The target was a CdiI immunity protein domain-containing protein from Gammaproteobacteria.

Target sequence: MATFAFCDFDEALDVLRSAITEASITTLIDQIDQQFNAGYLDVSPAQWGHLASEVMVRLDHVRQSAPSV

Starting nanobody binder, numbered sequentially along the chain: EVQLVESGGGLVQPGGSLTLSCAASGFTSSFPLTAWYRQAPGKKRELVAGIYDGGVTFYMDSVKGRFTISRDNAKNSVYLQMNSLRAEDTAVYYCATASSRGLGYILRDELYDLWGQGTLVTVSS

Structure prediction before any mutation:
């Protein structure tokens, strides 16, 4: 598992868009949340909403592609 | 104690519109995140849309352009305007609130602090 140091919105968005498994998305969300709560992530409220939207799109895509069980 | 109460559900024809309301009762400050979920019979509960306390919103792909989430802080209420309704939108709609704005709330619905009782939306001819 890689730990990412996110400086801004573009970096966080790019990393989310490269995730191809639900486990990867889960890990990235936790890391982004940690960076945001610690004050290290430079994002505006609008950019946070864009990240939230991207998470929904990525999860839906990955879940539709994953087999049951 | 704070409770969430949904209203506005009903029977509507395809292409029709409904407005759902989620009102917080009791004493409270604004919630960092309020979201609408829906659950159709036999399906898993899915996130539909959310709104942060700063007014920023997000939506699932299938409802973008048709649904609008909004907030009225004076009334401690969140609304879901549903237009161009389709049969697949038939579900019980729930509102839920969170004490933070983490992205993890999109993944893990068990993290939400409060849930409403649900309001039924039926889209049928």
């Amino acid at each position: 598992m890689a730990t990412f140091a996110f400086c801004d919105f573009d970096e966080a968005l790019d990393v989310l868009r490269s995730a191809i498994t639900e486990a990867s998305i889960t890990t990235l969300i936790d890391q982004i949340d940690q960076q945001f709560n610690a004050g290290y992530l430079d994002v505006s409220p609008a950019q946070w909403g864009h990240l939230a939207s991207e998470v929904m799109v990525r999860l839906d895509h990955v879940r539709q592609s994953a087999p049951s069980v | 104690e704070v409770q969430l109460v949904e209203s506005g559900g009903g029977l509507v024809q395809p292409g029709g519109s409904l407005t759902l309301s989620c009102a917080a009762s009791g004493f409270t400050s604004s919630f960092p995140l309020t979201a609408w979920y829906r659950q159709a019979p036999g399906k898993k509960r899915e996130l539909v849309a959310g709104i942060y306390d700063g007014g920023v919103t997000f939506y699932m792909d299938s409802v973008k352009g048709r649904f609008t989430i909004s907030r009225d802080n004076a009334k401690n209420s969140v609304y879901l305007q549903m237009n161009s309704l389709r049969a697949e939108d038939t579900a019980v709609y729930y509102c839920a609130t969170a004490s933070s704005r983490g992205l993890g709330y999109i993944l893990r619905d068990e993290l939400y602090d409060l849930w409403g009782q649900g309001t039924l939306v039926t889209v049928s001819s």

All structures and outcomes described here were computational predictions, not measurements.

The first variant combined the binder substitutions F58G and R108G. In the starting design, the initial incumbent, F58 in CDR2 lay against target A52, S53 and M56, while R108 in CDR3 formed a salt bridge with target D30. Predicted binding by the variant trailed far behind that of the incumbent, and no reliable pose emerged. Losing the aromatic ring, losing the charge or loosening the loops with glycine could each have contributed.

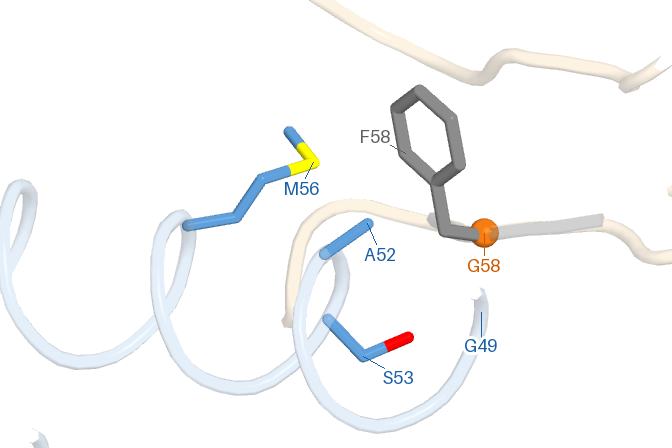
F58G, overlaid on the earlier design's pose, with the old side chain in gray, the new residue in orange and target G49, A52, S53 and M56 in blue. In every panel, a dashed line is a polar contact in that particular model; only those that persist from model to model count as bonds in the text.

R101H and I106V were introduced together in CDR3. R101 had contacted target F36 and made a backbone hydrogen bond to target W48; I106 had rested on target A52, V55 and M56. In terms of predicted binding, the pair was a step backward. V106 kept the same partners, but H101 only grazed target W48. Binder M60 gained contact with target M56, while binder Y52 lost target A52. Weaker contact at position 101 was a plausible cause, although neither substitution was isolated.

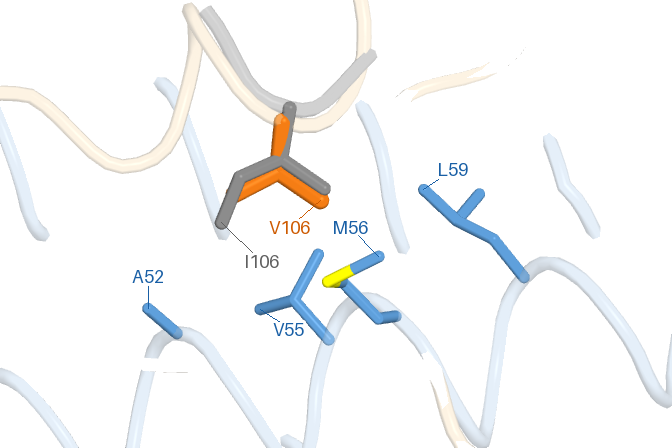
I106V with target A52, V55, M56 and L59.

F58Y added a hydroxyl to the CDR2 ring that covered target A52, S53 and M56. It was evaluated for its effect on binding, and the prediction was unfavorable. Y58 retained those contacts, but binder R101 lost both its contact with target F36 and its hydrogen bond to target W48. The cost may therefore have arisen indirectly, through a shift in CDR3.

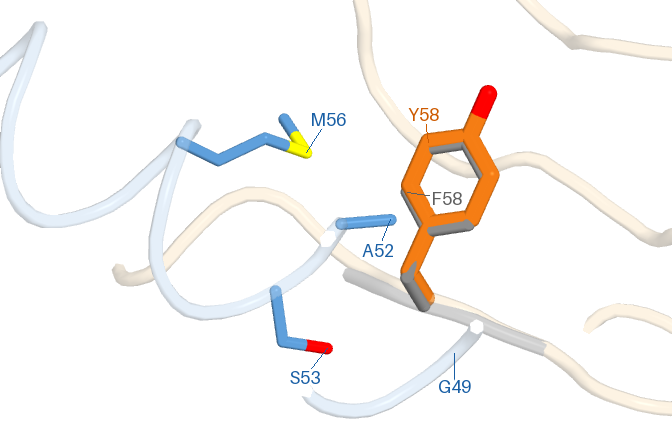
F58Y beside target G49, A52, S53 and M56.

I106W enlarged the CDR3 side chain that sat against target A52, V55 and M56. Modelled binding by this variant fell short of that of the incumbent. The complex could not be placed with confidence, so the new contacts were unknown. The indole may have been too bulky for a hydrophobic patch that accommodated isoleucine.

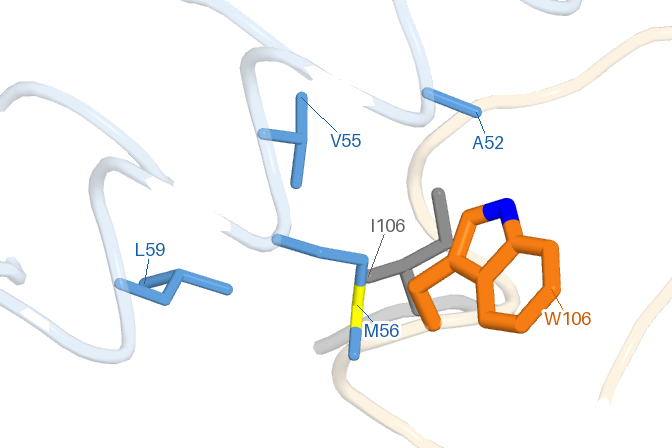
I106W near target A52, V55, M56 and L59.

Another variant paired Y52V in CDR2 with R101I in CDR3. Y52 had touched target W48 and A52, and R101 had engaged target F36 and W48. For predicted binding, this was a setback relative to the incumbent. V52 reached only target W48, while I101 lay against target F36 and W48 without the backbone hydrogen bond. Either the smaller surface at position 52 or the missing bond could have been responsible.

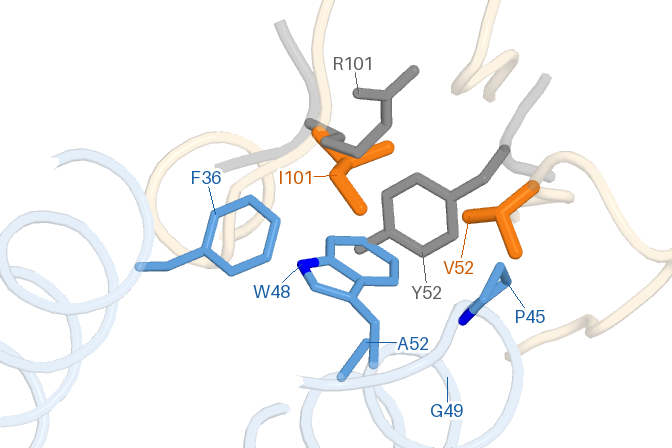
R101I and Y52V with target F36, P45, W48, G49 and A52.

F58T was combined with G104R. The CDR2 phenylalanine had covered target A52, S53 and M56, and the CDR3 glycine had made a backbone hydrogen bond to target D33. The computed effect on binding was unfavorable. No dependable pose was obtained, leaving the two contributions unresolved, although threonine could have supplied little of the flat packing surface of a ring.

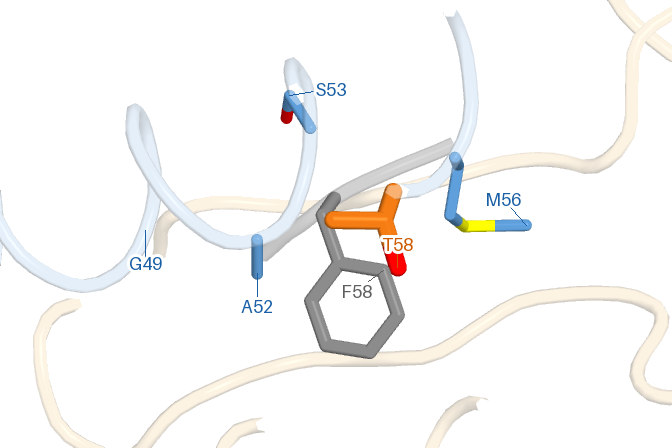
F58T alongside target G49, A52, S53 and M56.

R108Y replaced the CDR3 arginine that paired with target D30. Predicted binding by the variant resembled that of the incumbent, which was retained. Y108 made only glancing contact with target T26, and the salt bridge was gone. That bridge apparently contributed little, as is common for charge pairs exposed to water.

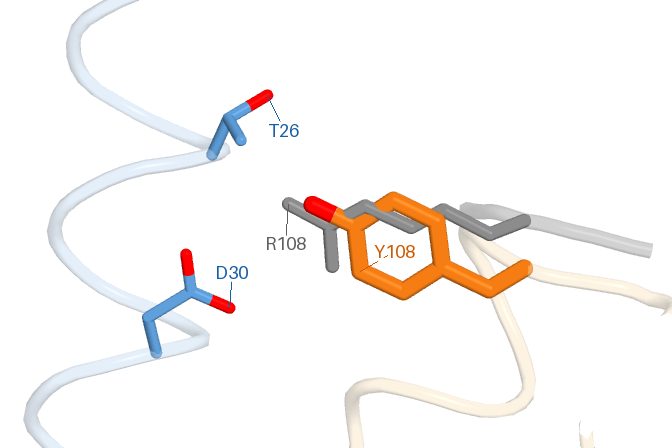
R108Y with target T26 and D30.

L107H put a polar ring in CDR3 where leucine had contacted target T26, I29 and L59. In terms of modelled binding, it was neither a gain nor a loss, and it was not kept. H107 still met target T26 and I29 but not L59, and binder L103 lost contact with target I29. Histidine may have preserved enough packing to stand in for leucine.

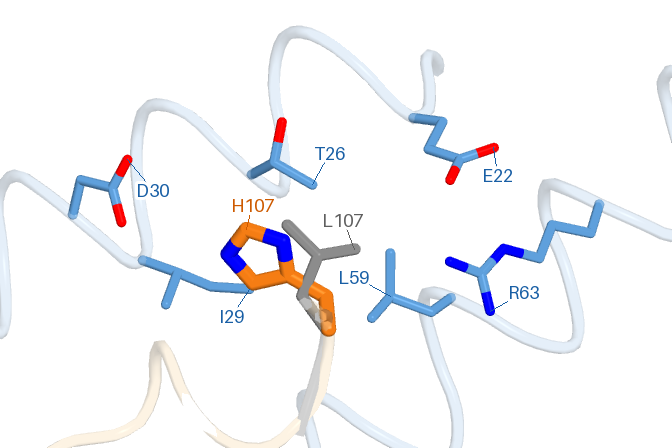
L107H among target E22, T26, I29, D30, L59 and R63.

L103Y altered a CDR3 leucine that nestled among target I29, I32, W48, L51 and A52 and made a backbone hydrogen bond to target D33. When its effect on binding was evaluated, the prediction was strongly unfavorable. The variant had no trustworthy pose. The leucine's surroundings suggested a snug hydrophobic pocket, poorly suited to a longer, rigid side chain ending in a hydroxyl.

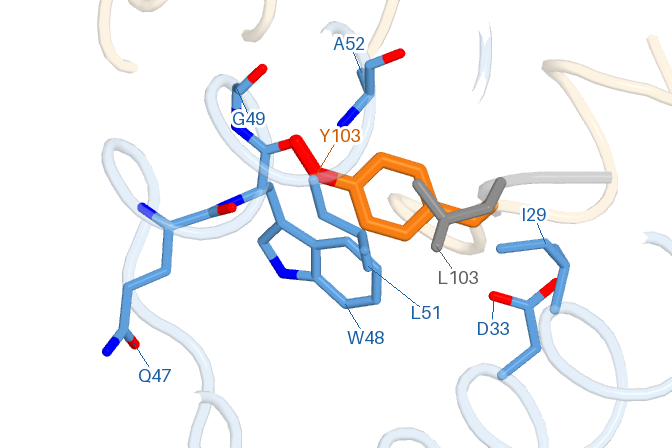
L103Y with target I29, D33, Q47, W48, G49, L51 and A52.

R101P replaced the CDR3 arginine that touched target F36 and hydrogen-bonded through the backbone to target W48. Predicted binding by this variant surpassed that of the starting design, and it became the incumbent. P101 rested against both target aromatic residues. Binder Y52 gained contact with target G49, while binder L107 lost target L59. Proline rings stack well on aromatic side chains, but isoleucine had reached the same partners, so a stiffer loop may also have mattered.

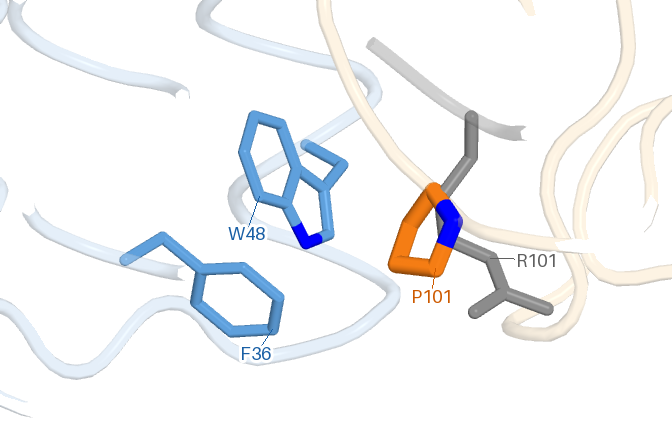
R101P beside target F36 and W48.

On this background, V56G in CDR2 was paired with G104R in CDR3. V56 had contacted target A46 and G49, and G104 had made its backbone hydrogen bond to target D33. In terms of predicted binding, the pair was an improvement, and both substitutions were carried forward. G56 merely brushed target P45, A46 and G49. R104 kept the hydrogen bond and added a salt bridge to target D33, and binder L107 regained target L59. The new charge pair was a plausible source of the gain, but V56G could not be discounted, particularly as G104R had fared differently alongside F58T.

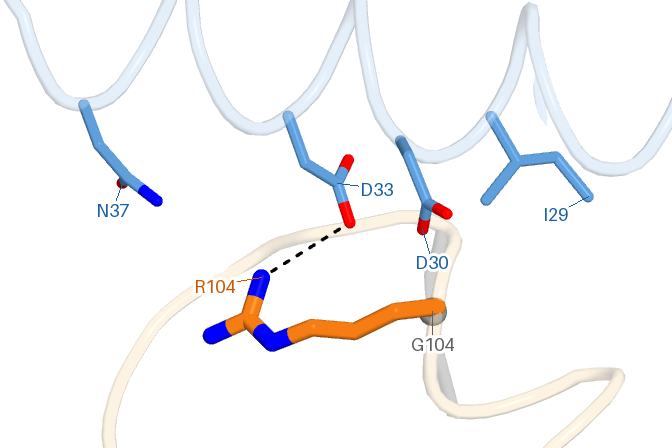
G104R near target I29, D30, D33 and N37.

Y52P and L103N were then made together. Y52 in CDR2 had lain against target W48, G49 and A52, while L103 in CDR3 had filled the pocket of target I29, I32, W48, L51, A52 and V55 and hydrogen-bonded to target D33. The computed effect on binding was highly unfavorable, and the pose was uncertain. Asparagine would be costly to bury among nonpolar groups, and proline may have distorted CDR2; either could have sufficed.

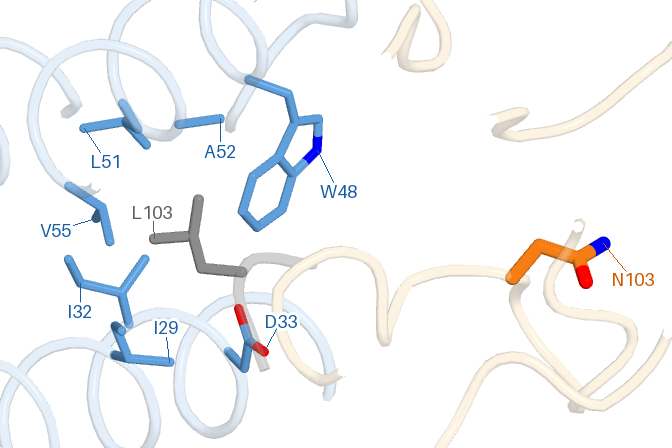
L103N, overlaid on the earlier design's pose, with target I29, I32, D33, W48, L51, A52 and V55.

Y52N and L107D placed small polar residues where the CDR2 tyrosine had met target W48, G49 and A52 and the CDR3 leucine had met target T26, I29 and L59. Modelled binding lagged far behind that of the incumbent. N52 kept only target W48, while D107 kept target L59 and formed a salt bridge with target R63. Contacts also rearranged at binder F58, P101 and I106, and binder L103 lost target I29. The added charge pair apparently could not offset the lost nonpolar packing.

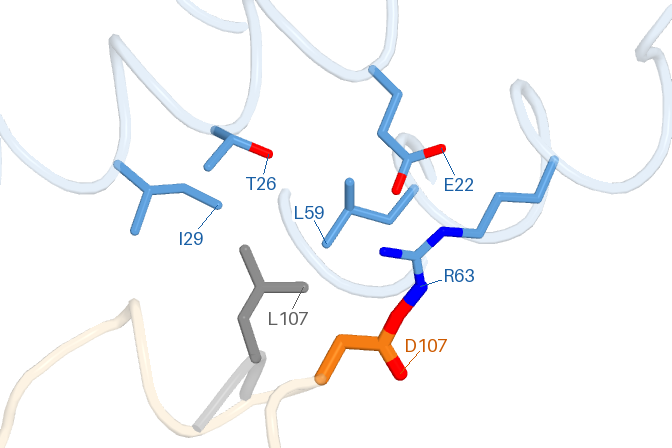
L107D with target E22, T26, I29, L59 and R63.

G56L and R104L introduced leucines into CDR2 and CDR3. G56 had skimmed target P45, A46 and G49, whereas R104 had held target D33 through a salt bridge and a backbone hydrogen bond. For predicted binding, the pair was a large step backward. No credible pose was available to explain this. Leucine could not have maintained the salt bridge, but crowding at position 56 was also possible.

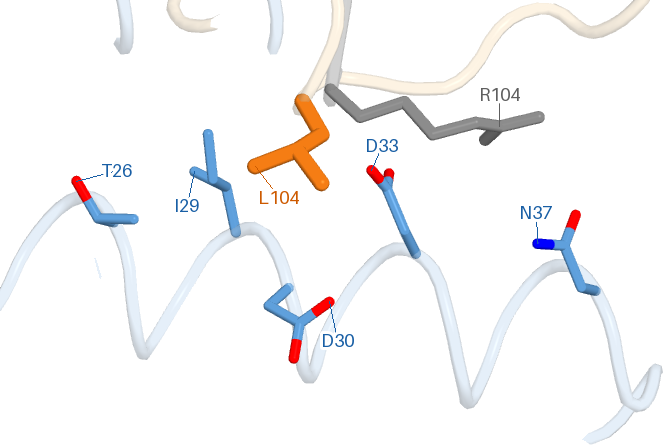
R104L among target T26, I29, D30, D33 and N37.

The adjacent CDR2 substitutions F58R and Y59N replaced one ring that lay on target A52 and S53 and another that scarcely reached target M56. Their effect on binding was evaluated, and the prediction was strongly unfavorable. R58 contacted target A52 and M56, while N59 remained at the fringe of target M56. A flexible, charged side chain may have been a poor substitute for the ring at position 58, though a structural role for Y59 could not be excluded.

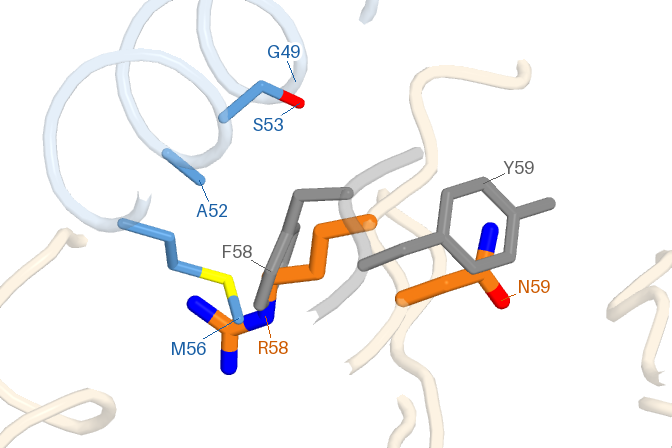
F58R and Y59N with target G49, A52, S53 and M56.

Y52M and Y59W also lay in CDR2, where Y52 had contacted target W48, G49 and A52 and Y59 had lightly touched target M56. Predicted binding by the variant fell well below that of the incumbent. M52 retained only target W48, and W59 made marginal contact with target S53 and M56. Binder I106 gained target M56, but binder P101 lost target W48. As with valine and asparagine, the narrower contact at position 52 suggested a need for the broad tyrosine ring, although W59 may have shared the blame.

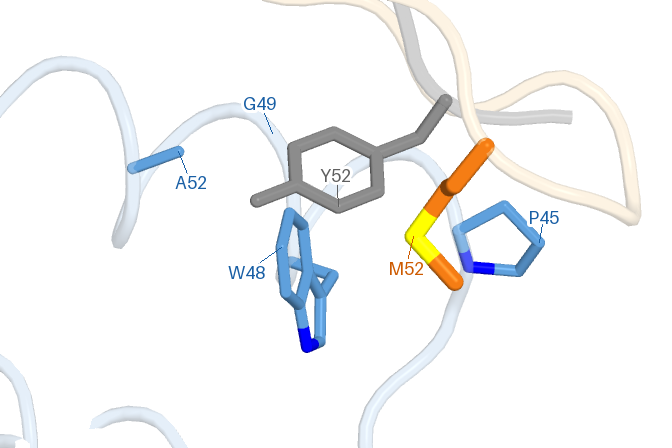
Y52M beside target P45, W48, G49 and A52.

G54D was combined with F58Y in CDR2. G54 had just reached target P45, and F58 had rested on target A52 and S53. In terms of computed binding, this variant was an advance, and it became the incumbent. D54 made no persistent target contact and Y58 kept the same partners, but neighboring binder D53 now lay against target P45. The contacts at the substituted positions did not explain the gain. Since F58Y alone had been unfavorable earlier, D54 may have repositioned the loop, or the altered background may have suited tyrosine better.

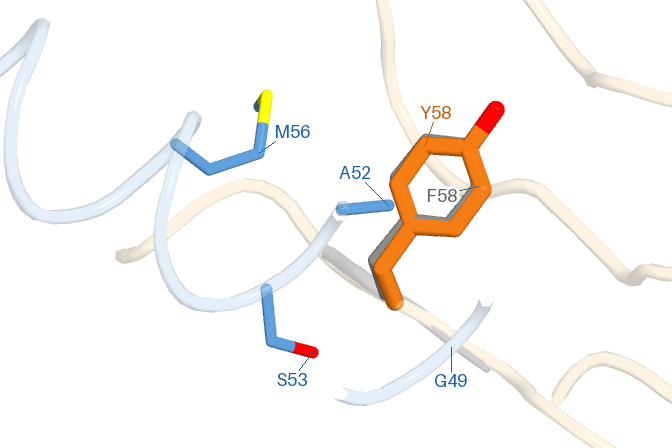
F58Y with target G49, A52, S53 and M56.

Y58N in CDR2 was paired with G102A in CDR3. Y58 had covered target A52 and S53, while G102 had only skirted target D33 and W48. The predicted effect on binding was markedly unfavorable. N58 contacted target A52, S53 and M56, A102 grazed target D33, and binder P101 gained a backbone hydrogen bond to target W48. However, binder Y52 lost target P45 and G49, and binder D53 lost target P45. Removing the ring or adding a methyl group next to binder L103 may have changed how CDR2 sat.

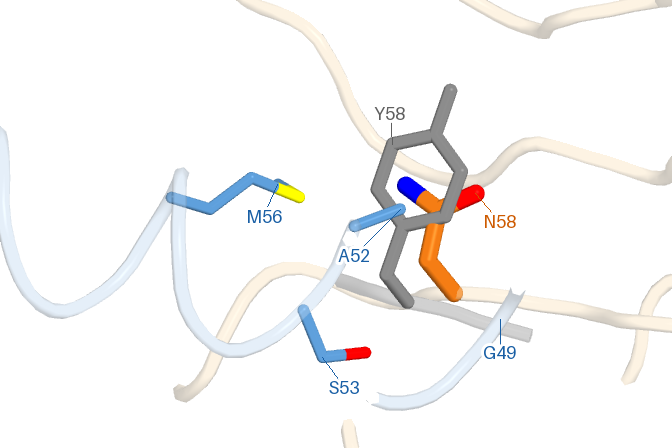
Y58N near target G49, A52, S53 and M56.

R104L and L107I were made together in CDR3, where R104 had paired with target D33 and L107 had contacted target T26, I29 and L59. Modelled binding trailed that of the incumbent by a wide margin. L104 kept the backbone hydrogen bond and touched target I29 but lacked the salt bridge, while I107 lost target I29. Binder Y58 gained target M56, but binder Y52 and D53 withdrew from target P45, and Y52 also from target G49. Both variants containing R104L had thus fared very poorly, consistent with a role for the charge, although neither isolated it.

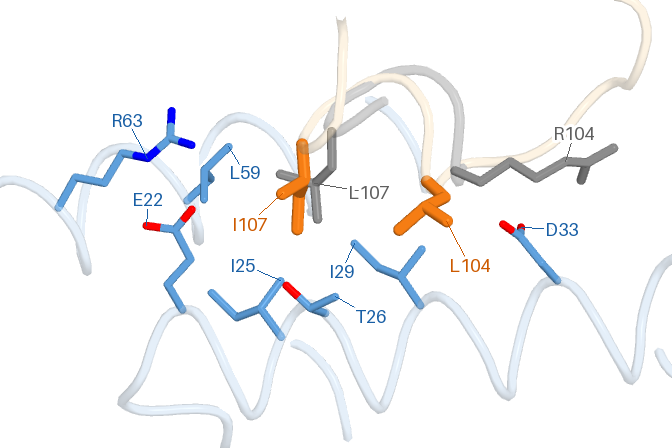
L107I and R104L with target E22, I25, T26, I29, D33, L59 and R63.

The best design overall carried G54D, V56G, F58Y, R101P and G104R. It was predicted to bind far better than the starting nanobody, and its interface was modelled with confidence.

Final sequence: EVQLVESGGGLVQPGGSLTLSCAASGFTSSFPLTAWYRQAPGKKRELVAGIYDDGGTYYMDSVKGRFTISRDNAKNSVYLQMNSLRAEDTAVYYCATASSPGLRYILRDELYDLWGQGTLVTVSS

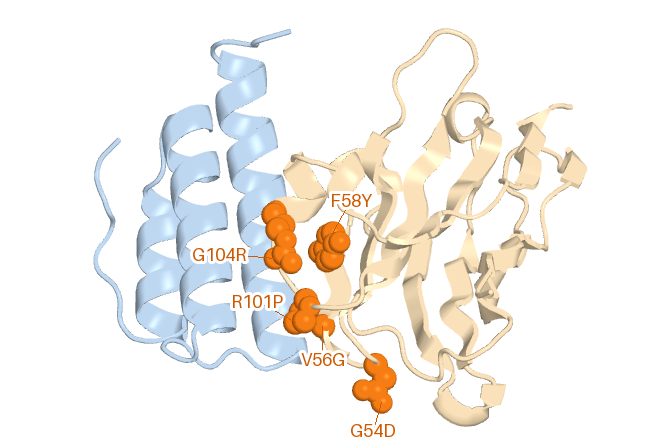
The final complex, with the target in pale blue, the binder in pale orange and side chains that differ from the start as orange spheres.

Taken together, the predictions favored a binder with compact nonpolar CDR3 side chains against the target's helices. Binder L103 occupied the pocket of target I29, I32, W48, L51, A52 and V55, with binder I106 nearby on target A52 and V55. Proline at binder position 101, against target F36 and W48, was the only substitution shown to help by itself. Arginine appeared to suit position 104, opposite target D33, although that evidence came from paired substitutions. Binder L107 tolerated histidine, and the salt bridge from binder R108 to target D30 seemed dispensable.

In CDR2, the predictions favored aromatic rings: tyrosine at position 52, over target P45, W48, G49 and A52, and phenylalanine or tyrosine at position 58, depending on background, over target A52 and S53. Binder D54 and G56 accompanied gains without a clear direct role. Further support came from binder D53 on target P45, framework L47 on target M56 and a backbone hydrogen bond from binder T57 to target S53. The predictions argued against bulky aromatics at binder positions 103 and 106. With less certainty, because the substitutions came in pairs, they also disfavored removing the ring at 52 or 58, asparagine at 103, aspartate at 107 and loss of the positive charge at 104.